# Mutating a nanobody against the AadA C-terminal domain

The target was an adenylyltransferase AadA C-terminal domain-containing protein from Bacillales, possibly a single domain of the full protein. Its binding site was a largely helical surface of hydrophobic side chains interspersed with charged ones. The binder was a 118-residue nanobody, numbered sequentially along its chain rather than by an antibody scheme.

Target sequence: MDGAAEEIIDNPPAYLTPTYLTLNLSRVLYFIKKGKISSKREGGEWGVKNLPQKFQQLVNQCLNEYNGETDNSNVDSQNFLAFVEYMIQEIKQNISFS

Starting nanobody: QVQLVQSGGGLVQAGGSLRLSCAASVRIDDSGVIGWYRQAPGKQRELVADIVELGYRIYADSGKGRFTISRDNAKNTVYLQMNRLKPEDTAVYYCHAFTMDSPFEGAWGQGTQVTVSS

The predicted pose of the binder on its target:
């Protein structure tokens, strides 16, 4: 079996969703890259404009859910995992060595 | 700043197993990322595995199927179980963590040598 299965170790609070994680990672990278302390919405708005094109649609989809414009985020799990990997690598590269 | 103290590692023959440990000074399970990188001589540091907010686990292809990341909340410790080790796994292994809440902090552990002999 290739790779570890996606598994929730803890029972996270109901608000911790893929949308929440997507926007929170965007907020953190925004702070790292621009020095801006921002909301998740603001981080996502920055991300839609500034992240690699392949992730901009995912971030916009998450913004729409976060803003109450759509129900139940139906994110592509493969693209979501790739996004998470990319964002964590970017975050670690920019602050981990200081 | 978050402080990470590593233990484990050492010399093992190919096919063997090792378990690395990383104890964090603050809890990182719900609002951060904690995991492992490695760096072989002459190579760039590369991801091995992470536990991310929500409990997702991410594995690099090089160790997928052989390495397992886990945590023990009572000890505030994250583990990397490495099975079926290969000489190519020889590297210094570093744990890394960052928090996503305020204050935002990140840290690396001191590094643990893993040497796999043929």

All structures and mutation effects described here came from computational prediction, not from measurement. Each round mutated the current lead, initially the starting nanobody, and was compared with it.

## Round 1: Asp50Glu

Asp50, in the binder's CDR2, formed a salt bridge with target Lys92. Asp50Glu gave a much poorer predicted binder, which could not be placed reliably on the target. Glutamate keeps the charge but is one carbon longer, suggesting that reach matters here.

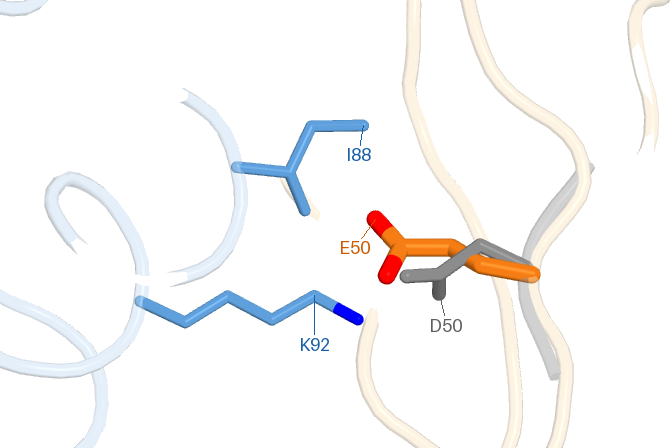
Asp50Glu near target Ile88 and Lys92, overlaid on the earlier pose, with the old side chain gray, the new one orange and target residues blue. Only one of the repeated predictions is pictured each time, with dashes for its possible hydrogen bonds; only those that persist from model to model count as bonds in the text.

## Round 2: Leu54Trp, Tyr56Asn, Arg57Leu

In CDR2, Leu54 lay against target Pro12, Leu16, Thr17 and Leu21, Tyr56 against Phe80 and Leu81, and Arg57 grazed Glu6. The variant was a far poorer predicted binder, with no dependable binding mode. The bulky tryptophan may have fitted badly, but its effect could not be separated from the others.

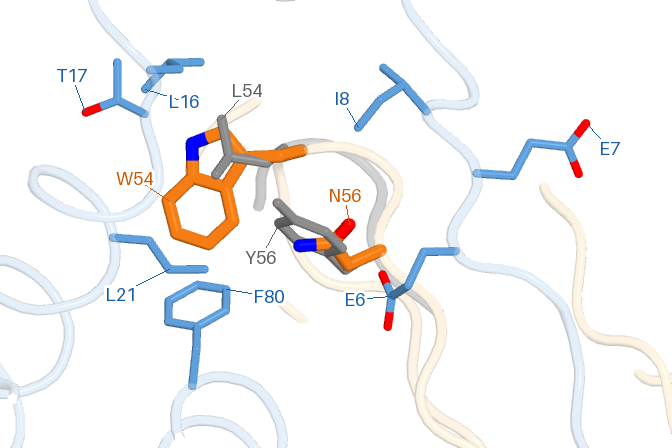
Leu54Trp and Tyr56Asn, overlaid on the earlier pose, near target Leu16, Leu21 and Phe80.

## Round 3: Asp30Arg, Asp50Val, Met100Tyr

Asp30 in CDR1 brushed target Leu16, and Asp50 paired with Lys92. Met100 in CDR3 touched target Leu25 and Val28, its backbone hydrogen-bonding to Arg27. A much poorer predicted binder resulted, and its placement was uncertain. Valine cannot form the salt bridge, which is one plausible cause.

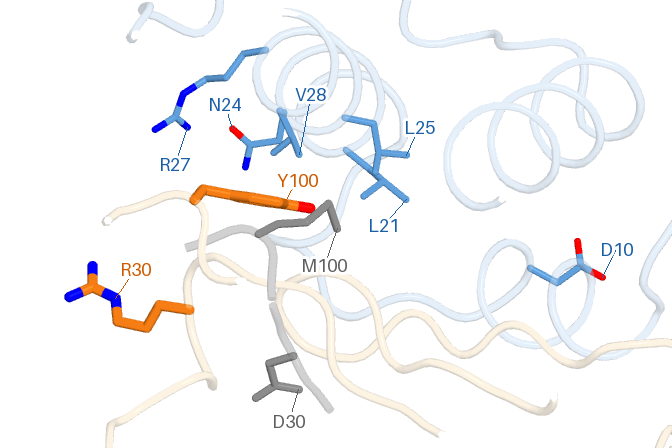
Met100Tyr and Asp30Arg with target Asp10, Leu25, Arg27 and Val28.

## Round 4: Ile51Met

Ile51 in CDR2 had no persistent contact with the target. Ile51Met produced a better predicted binder and became the current lead. Met51 also made no lasting contact, while binder Asp30 gained packing on target Tyr15 and binder Leu54 lost Leu16 and Leu21. The benefit was presumably indirect; the contacts alone did not explain it.

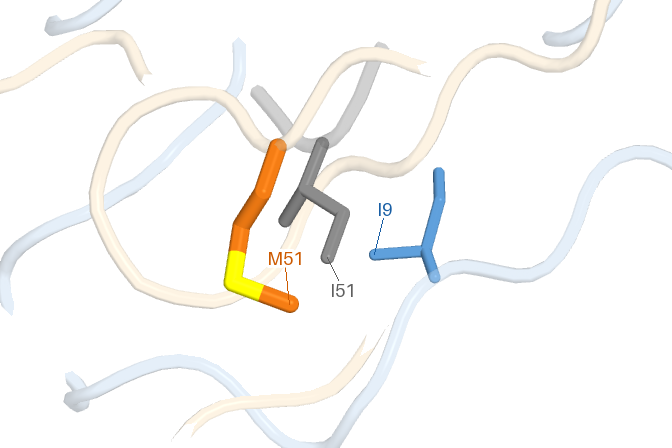
Ile51Met beside target Ile9.

## Round 5: Phe98Asn, Pro103Leu, Phe104Met

In CDR3, Phe98 rested on target Ile91, Lys92 and Ile95, Pro103 on Val28, Phe31 and Ile32, and Phe104 on Phe31, Ile32 and Ile95. This combination was a far poorer predicted binder and lacked a credible pose. A small polar asparagine probably suited this hydrophobic patch badly, though the other mutations may have contributed.

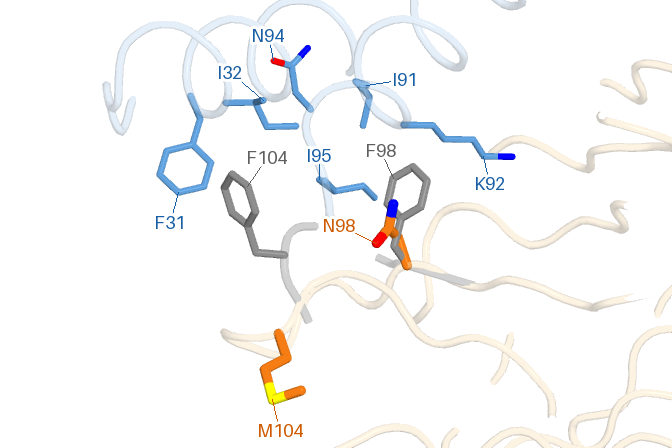
Phe98Asn and Phe104Met, overlaid on the earlier pose, near target Phe31, Ile91 and Ile95.

## Round 6: Gly55Leu, Phe98Val, Phe104Met

Gly55 in CDR2 skimmed target Ile8 and Ile9, while the two phenylalanines covered the patch around target Ile95. The result was a much poorer predicted binder, again without a trustworthy orientation. Valine may have been too short at position 98, or leucine too bulky at 55.

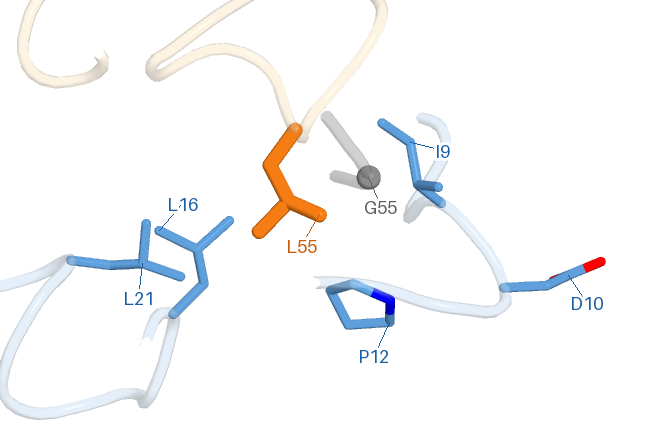
Gly55Leu with target Ile9, Pro12, Leu16 and Leu21.

## Round 7: Gly32Val, Glu53Asn, Gly106Asn

Gly32 in CDR1 and Gly106 in CDR3 made no stable target contacts, while Glu53 in CDR2 touched target Leu16 and hydrogen-bonded to Asn24. The variant was a better predicted binder, and all three mutations entered the current lead.

Asn53 hydrogen-bonded to the backbone of target Tyr15 and packed against Leu16 and Leu21. Asn106 both touched target Ile95 and bonded to its backbone, whereas Val32 made no steady contact. Binder Tyr56 gained a bond to the target Leu16 backbone, and binder Asp30 lost one to Tyr15. Neutral amides may suit these spots by bonding to backbone without placing charge beside hydrophobic residues, but no mutation was isolated.

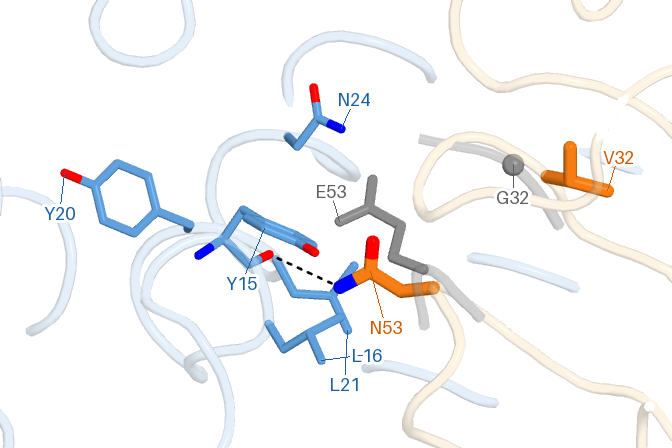
Glu53Asn and Gly32Val with target Tyr15, Leu16, Leu21 and Asn24.

## Round 8: Val52Ala, Tyr59Met, Asp101Arg

In CDR2, Val52 contacted target Val84 and Ile88, and Tyr59 lightly touched the target's N-terminal residues. Asp101 in CDR3 formed a salt bridge with target Arg27. Together the mutations made a far poorer predicted binder. Ala52 scarcely reached target Ile88, Met59 stayed peripheral, and Arg101 only grazed Arg27. Lost packing and the pairing of like charges were both likely costs.

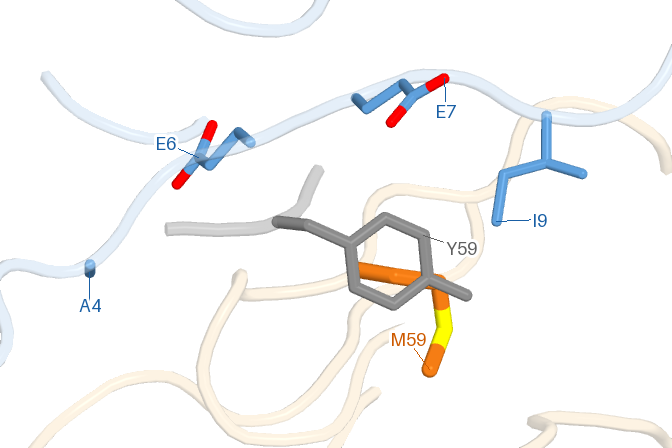
Tyr59Met with target Ala4, Glu6, Glu7 and Ile9.

## Round 9: Val52Ile, Asn53Phe, Met100Leu

Val52 sat on target Val84 and Ile88, Asn53 bonded to the Tyr15 backbone, and Met100 lay on Leu25 and Val28. The variant was a poorer predicted binder. Leu100 kept methionine's partners, but Ile52 retained only target Ile88 and Phe53 only Leu21. Binder Asp101 also lost its salt bridge, so the added hydrophobicity apparently did not repay the lost interactions.

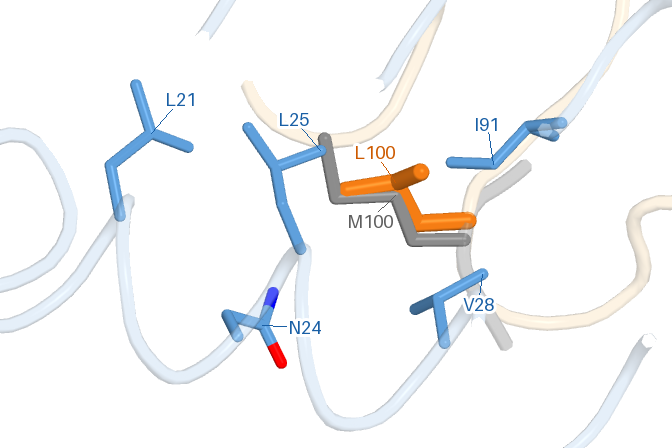
Met100Leu with target Leu21, Leu25 and Val28.

## Round 10: Met100Trp

Met100 packed against target Leu25 and Val28. Tryptophan there gave a poorer predicted binder. It kept both contacts and added target Leu21, but the binder lost the Asp101 salt bridge, the Asn53 bond to Tyr15 and the Asn106 packing on Ile95. The large ring probably displaced its neighbors.

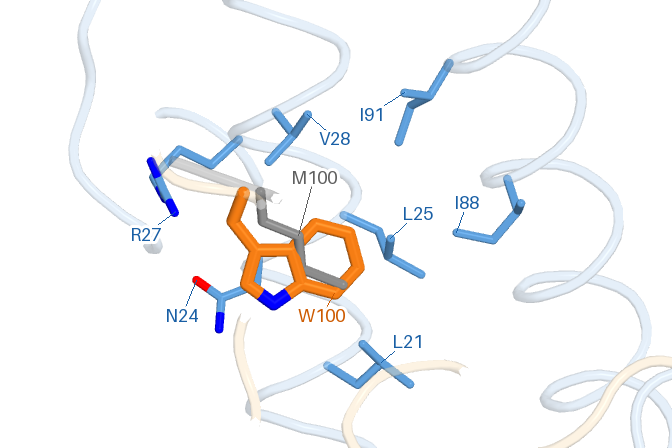
Met100Trp with target Leu21, Leu25, Arg27 and Val28.

## Round 11: Met51Ile, Asn53Glu, Asn106Gly

Met51 had no regular target contact, while Asn53 and Asn106 bonded to the backbones of target Tyr15 and Ile95. Reverting all three yielded a much poorer predicted binder with a shifted pose. Glu53 returned to target Asn24, and Ile51 and Gly106 made no steady contact. Val32 was still present, so it evidently could not sustain the gains alone.

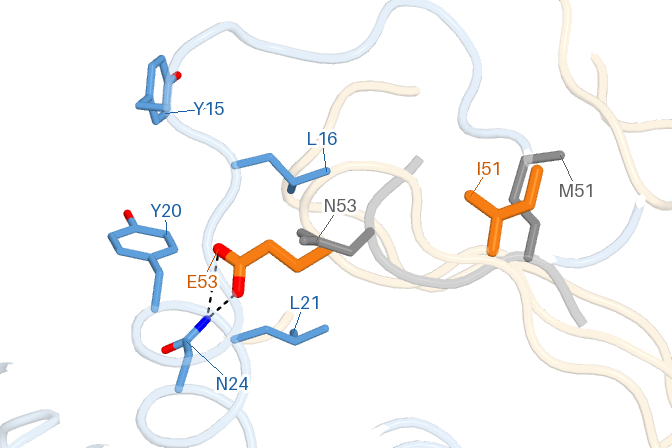
Asn53Glu and Met51Ile with target Tyr15, Leu16 and Asn24.

## Round 12: Met100Pro

Met100 spanned target Leu25 and Val28 in the current lead. With proline, the design was a far poorer predicted binder. Pro100 reached only Val28, and binder Pro103 and Phe104 both lost target Phe31. The short, rigid residue likely distorted CDR3 as well as reducing direct packing.

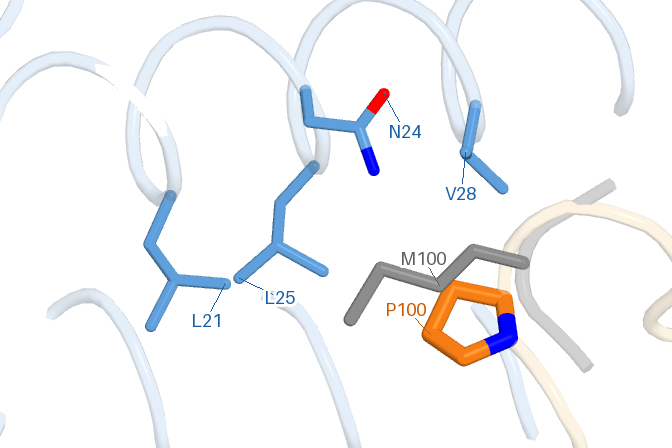
Met100Pro with target Leu21, Leu25 and Val28.

## Round 13: Tyr56Ile, Phe98Tyr, Pro103Ala

Tyr56 contacted target Glu7, Leu21, Phe80 and Leu81 and bonded to the Leu16 backbone. Phe98 touched target Ile91, Lys92 and Ile95, and Pro103 touched Phe31 and Ile32. A much poorer predicted binder emerged, and the pose moved. Ile56 met target Phe80 and Val84, Tyr98 exchanged Lys92 for Val28, and Ala103 lost steady contact. Disturbed CDR3 packing may have been responsible, although the mutations were not separated.

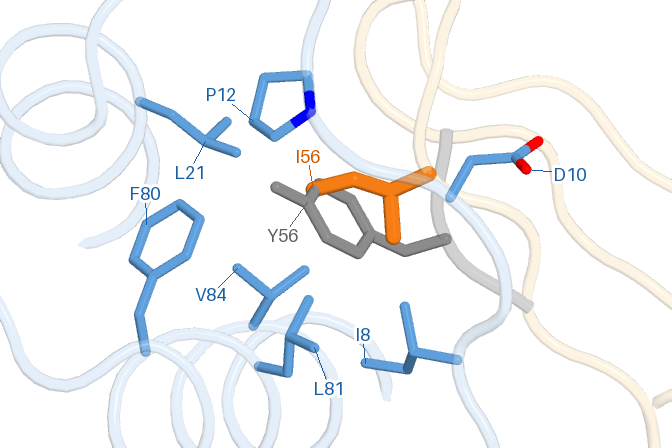
Tyr56Ile with target Leu21, Phe80, Leu81 and Val84.

## Round 14: Arg57Lys, Phe98Ile, Phe104Ile

Arg57 touched target Ile8 and shared a backbone hydrogen bond with Glu6, while Phe98 and Phe104 flanked target Ile95. This set made a poorer predicted binder. Lys57 kept only faint contacts, Ile98 lost target Ile91, and Ile104 lost Ile95. Binder Pro103 lost its packing and Asp101 its salt bridge, suggesting that the shorter, branched side chains seated CDR3 less well.

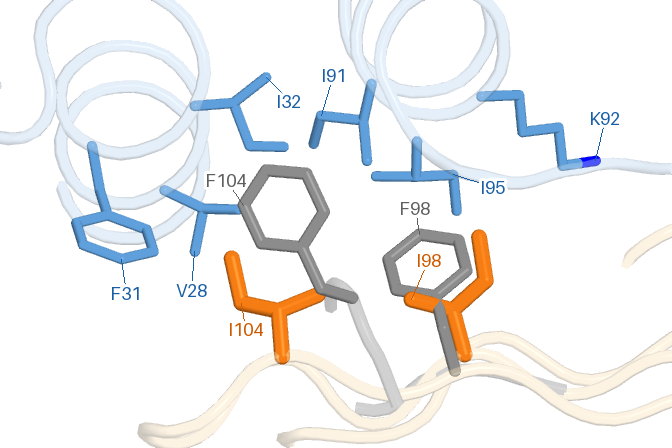
Phe104Ile and Phe98Ile with target Phe31, Ile91 and Ile95, the old binder overlaid on the new pose.

## Round 15: Ile58Leu, Phe98Met, Phe104Gln

Ile58 in CDR2 contacted target Ala5 and Glu85, and the two phenylalanines covered the patch spanning target Phe31 and Ile91. The variant was a comparable predicted binder and was not carried forward. Leu58 kept target Glu85, Met98 kept Ile91 and Lys92, and Gln104 touched Ile95 and bonded to the Ser96 backbone. Binder Asn106 gained contacts with target Phe97 and Ser98. These additions may have offset lost packing, so the aromatic rings appeared replaceable.

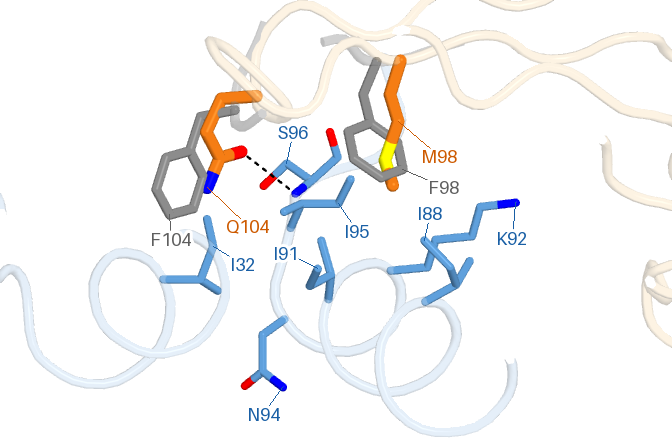
Phe98Met and Phe104Gln with target Ile91, Lys92, Ile95 and Ser96.

## Round 16: Val52Ile, Asn53Phe, Gly55Val

Val52 touched target Val84 and Ile88, Asn53 bonded to the Tyr15 backbone, and Gly55 lay loosely near Ile9 and Leu16. The design was a far poorer predicted binder. Ile52 kept its partners, Phe53 met target Leu21 and Leu25, and Val55 met Leu16. However, the hydrogen bonds from binder positions 53 and 56 disappeared, as did the Pro103 packing. As in round 9, a bulkier CDR2 seemed to fit less well.

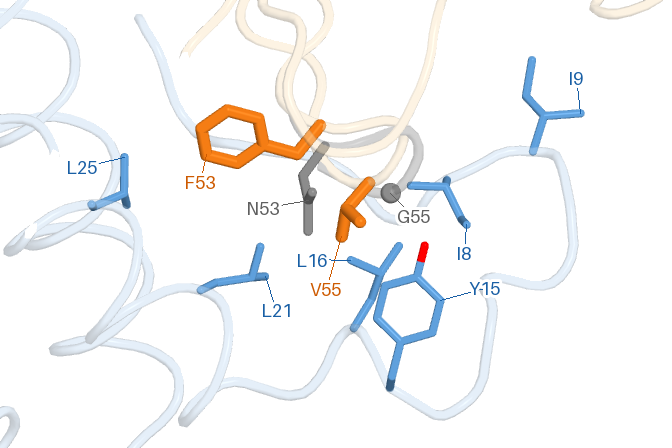
Gly55Val and Asn53Phe with target Tyr15, Leu16, Leu21 and Leu25.

## Round 17: Tyr56Val

Tyr56 packed on target Glu7, Leu21, Phe80 and Leu81 and hydrogen-bonded to the Leu16 backbone. Valine left the design an about equally good predicted binder, and the current lead was kept. Val56 made only glancing contacts, and binder Asn53 lost its bond to target Tyr15. The contacts did not explain this tolerance, which implied that neither the ring nor these bonds were essential.

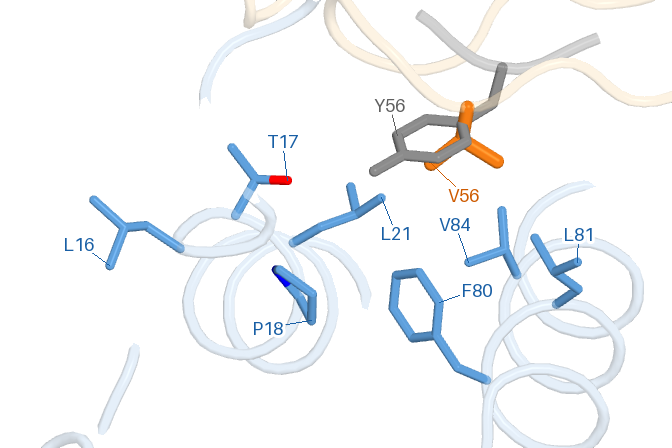
Tyr56Val with target Leu16, Leu21, Phe80 and Leu81.

## Round 18: Gly55Asp

Gly55 lightly touched target Glu6 through Ile9, and Leu16. Gly55Asp was neither a clearly better nor a clearly poorer predicted binder, and was not retained. Asp55 just reached target Leu16, with which binder Asn53 and Tyr56 lost interactions. Position 55 could apparently accept a small polar side chain.

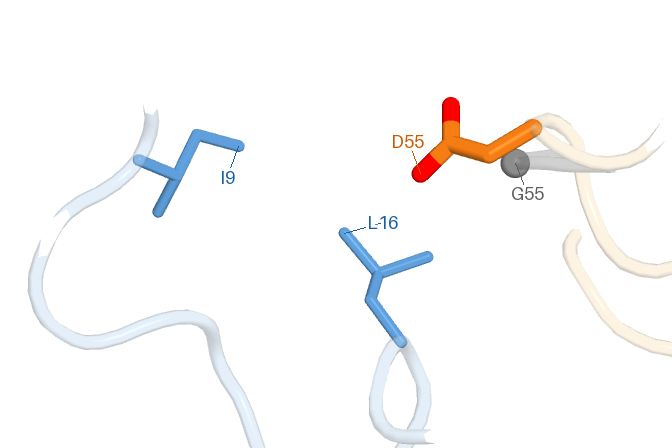
Gly55Asp with target Ile9 and Leu16.

## Round 19: Asp50Gln, Gly55Ala, Met100Asn

Asp50 paired with target Lys92, Gly55 lay near Ile9, and Met100 rested on Leu25 and Val28. The outcome was a much poorer predicted binder in a different pose. Gln50 met target Val28, Ala55 grazed Ile9, and Asn100 ended up near Lys40 and Tyr66. Removing both a salt bridge and a hydrophobic anchor probably unseated the nanobody.

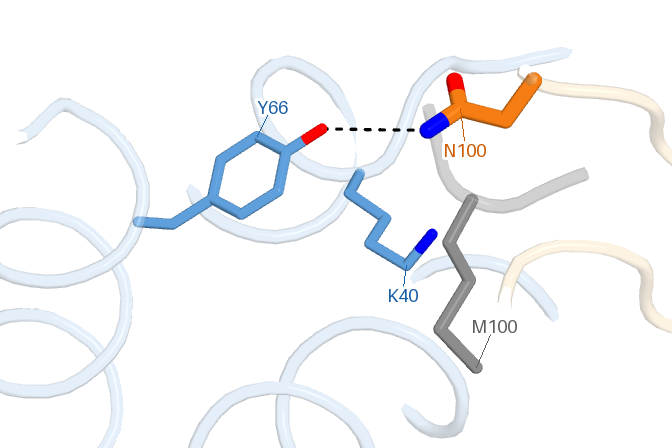
Met100Asn with target Lys40 and Tyr66, the old binder overlaid on the new pose.

## The final design

The best design came from round 7 and carried Gly32Val, Ile51Met, Glu53Asn and Gly106Asn. It was a far better predicted binder than the starting nanobody, although its modelled interface was only moderately confident.

Final nanobody: QVQLVQSGGGLVQAGGSLRLSCAASVRIDDSVVIGWYRQAPGKQRELVADMVNLGYRIYADSGKGRFTISRDNAKNTVYLQMNRLKPEDTAVYYCHAFTMDSPFENAWGQGTQVTVSS

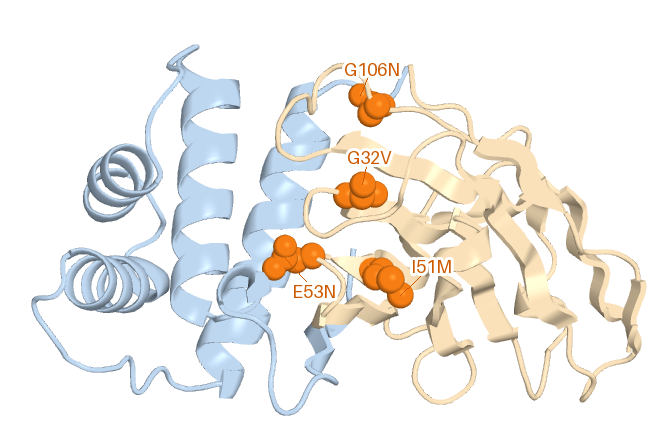
The final complex, with the target pale blue, the binder pale orange and side chains that differ from the start as orange spheres.

## What the target wants from a binder

The predictions favored a hydrophobic core flanked by salt bridges. Binder Asp50 paired with target Lys92, and even glutamate was a poor substitute. Binder Asp101 paired with target Arg27, although it was never mutated alone. Position 100 favored flexible methionine against target Leu25 and Val28 over bulky tryptophan or rigid proline.

Binder Phe98, Pro103 and Phe104 covered target Phe31, Ile32, Ile91 and Ile95. Methionine at 98 with glutamine at 104 was tolerated, whereas combinations with short or branched residues at 98 fared poorly. Binder Val33 and Val52 supplied compact packing on target Ile88.

At the edges, the predictions favored Asn53 and Asn106, which reached the target backbone, together with indirectly acting Met51; the asparagines were supported only in combination. Positions 55 and 56 tolerated aspartate and valine, respectively. The changes to avoid were altering Asp50, placing positive charge opposite target Arg27, and adding hydrophobic bulk across binder positions 52 to 55.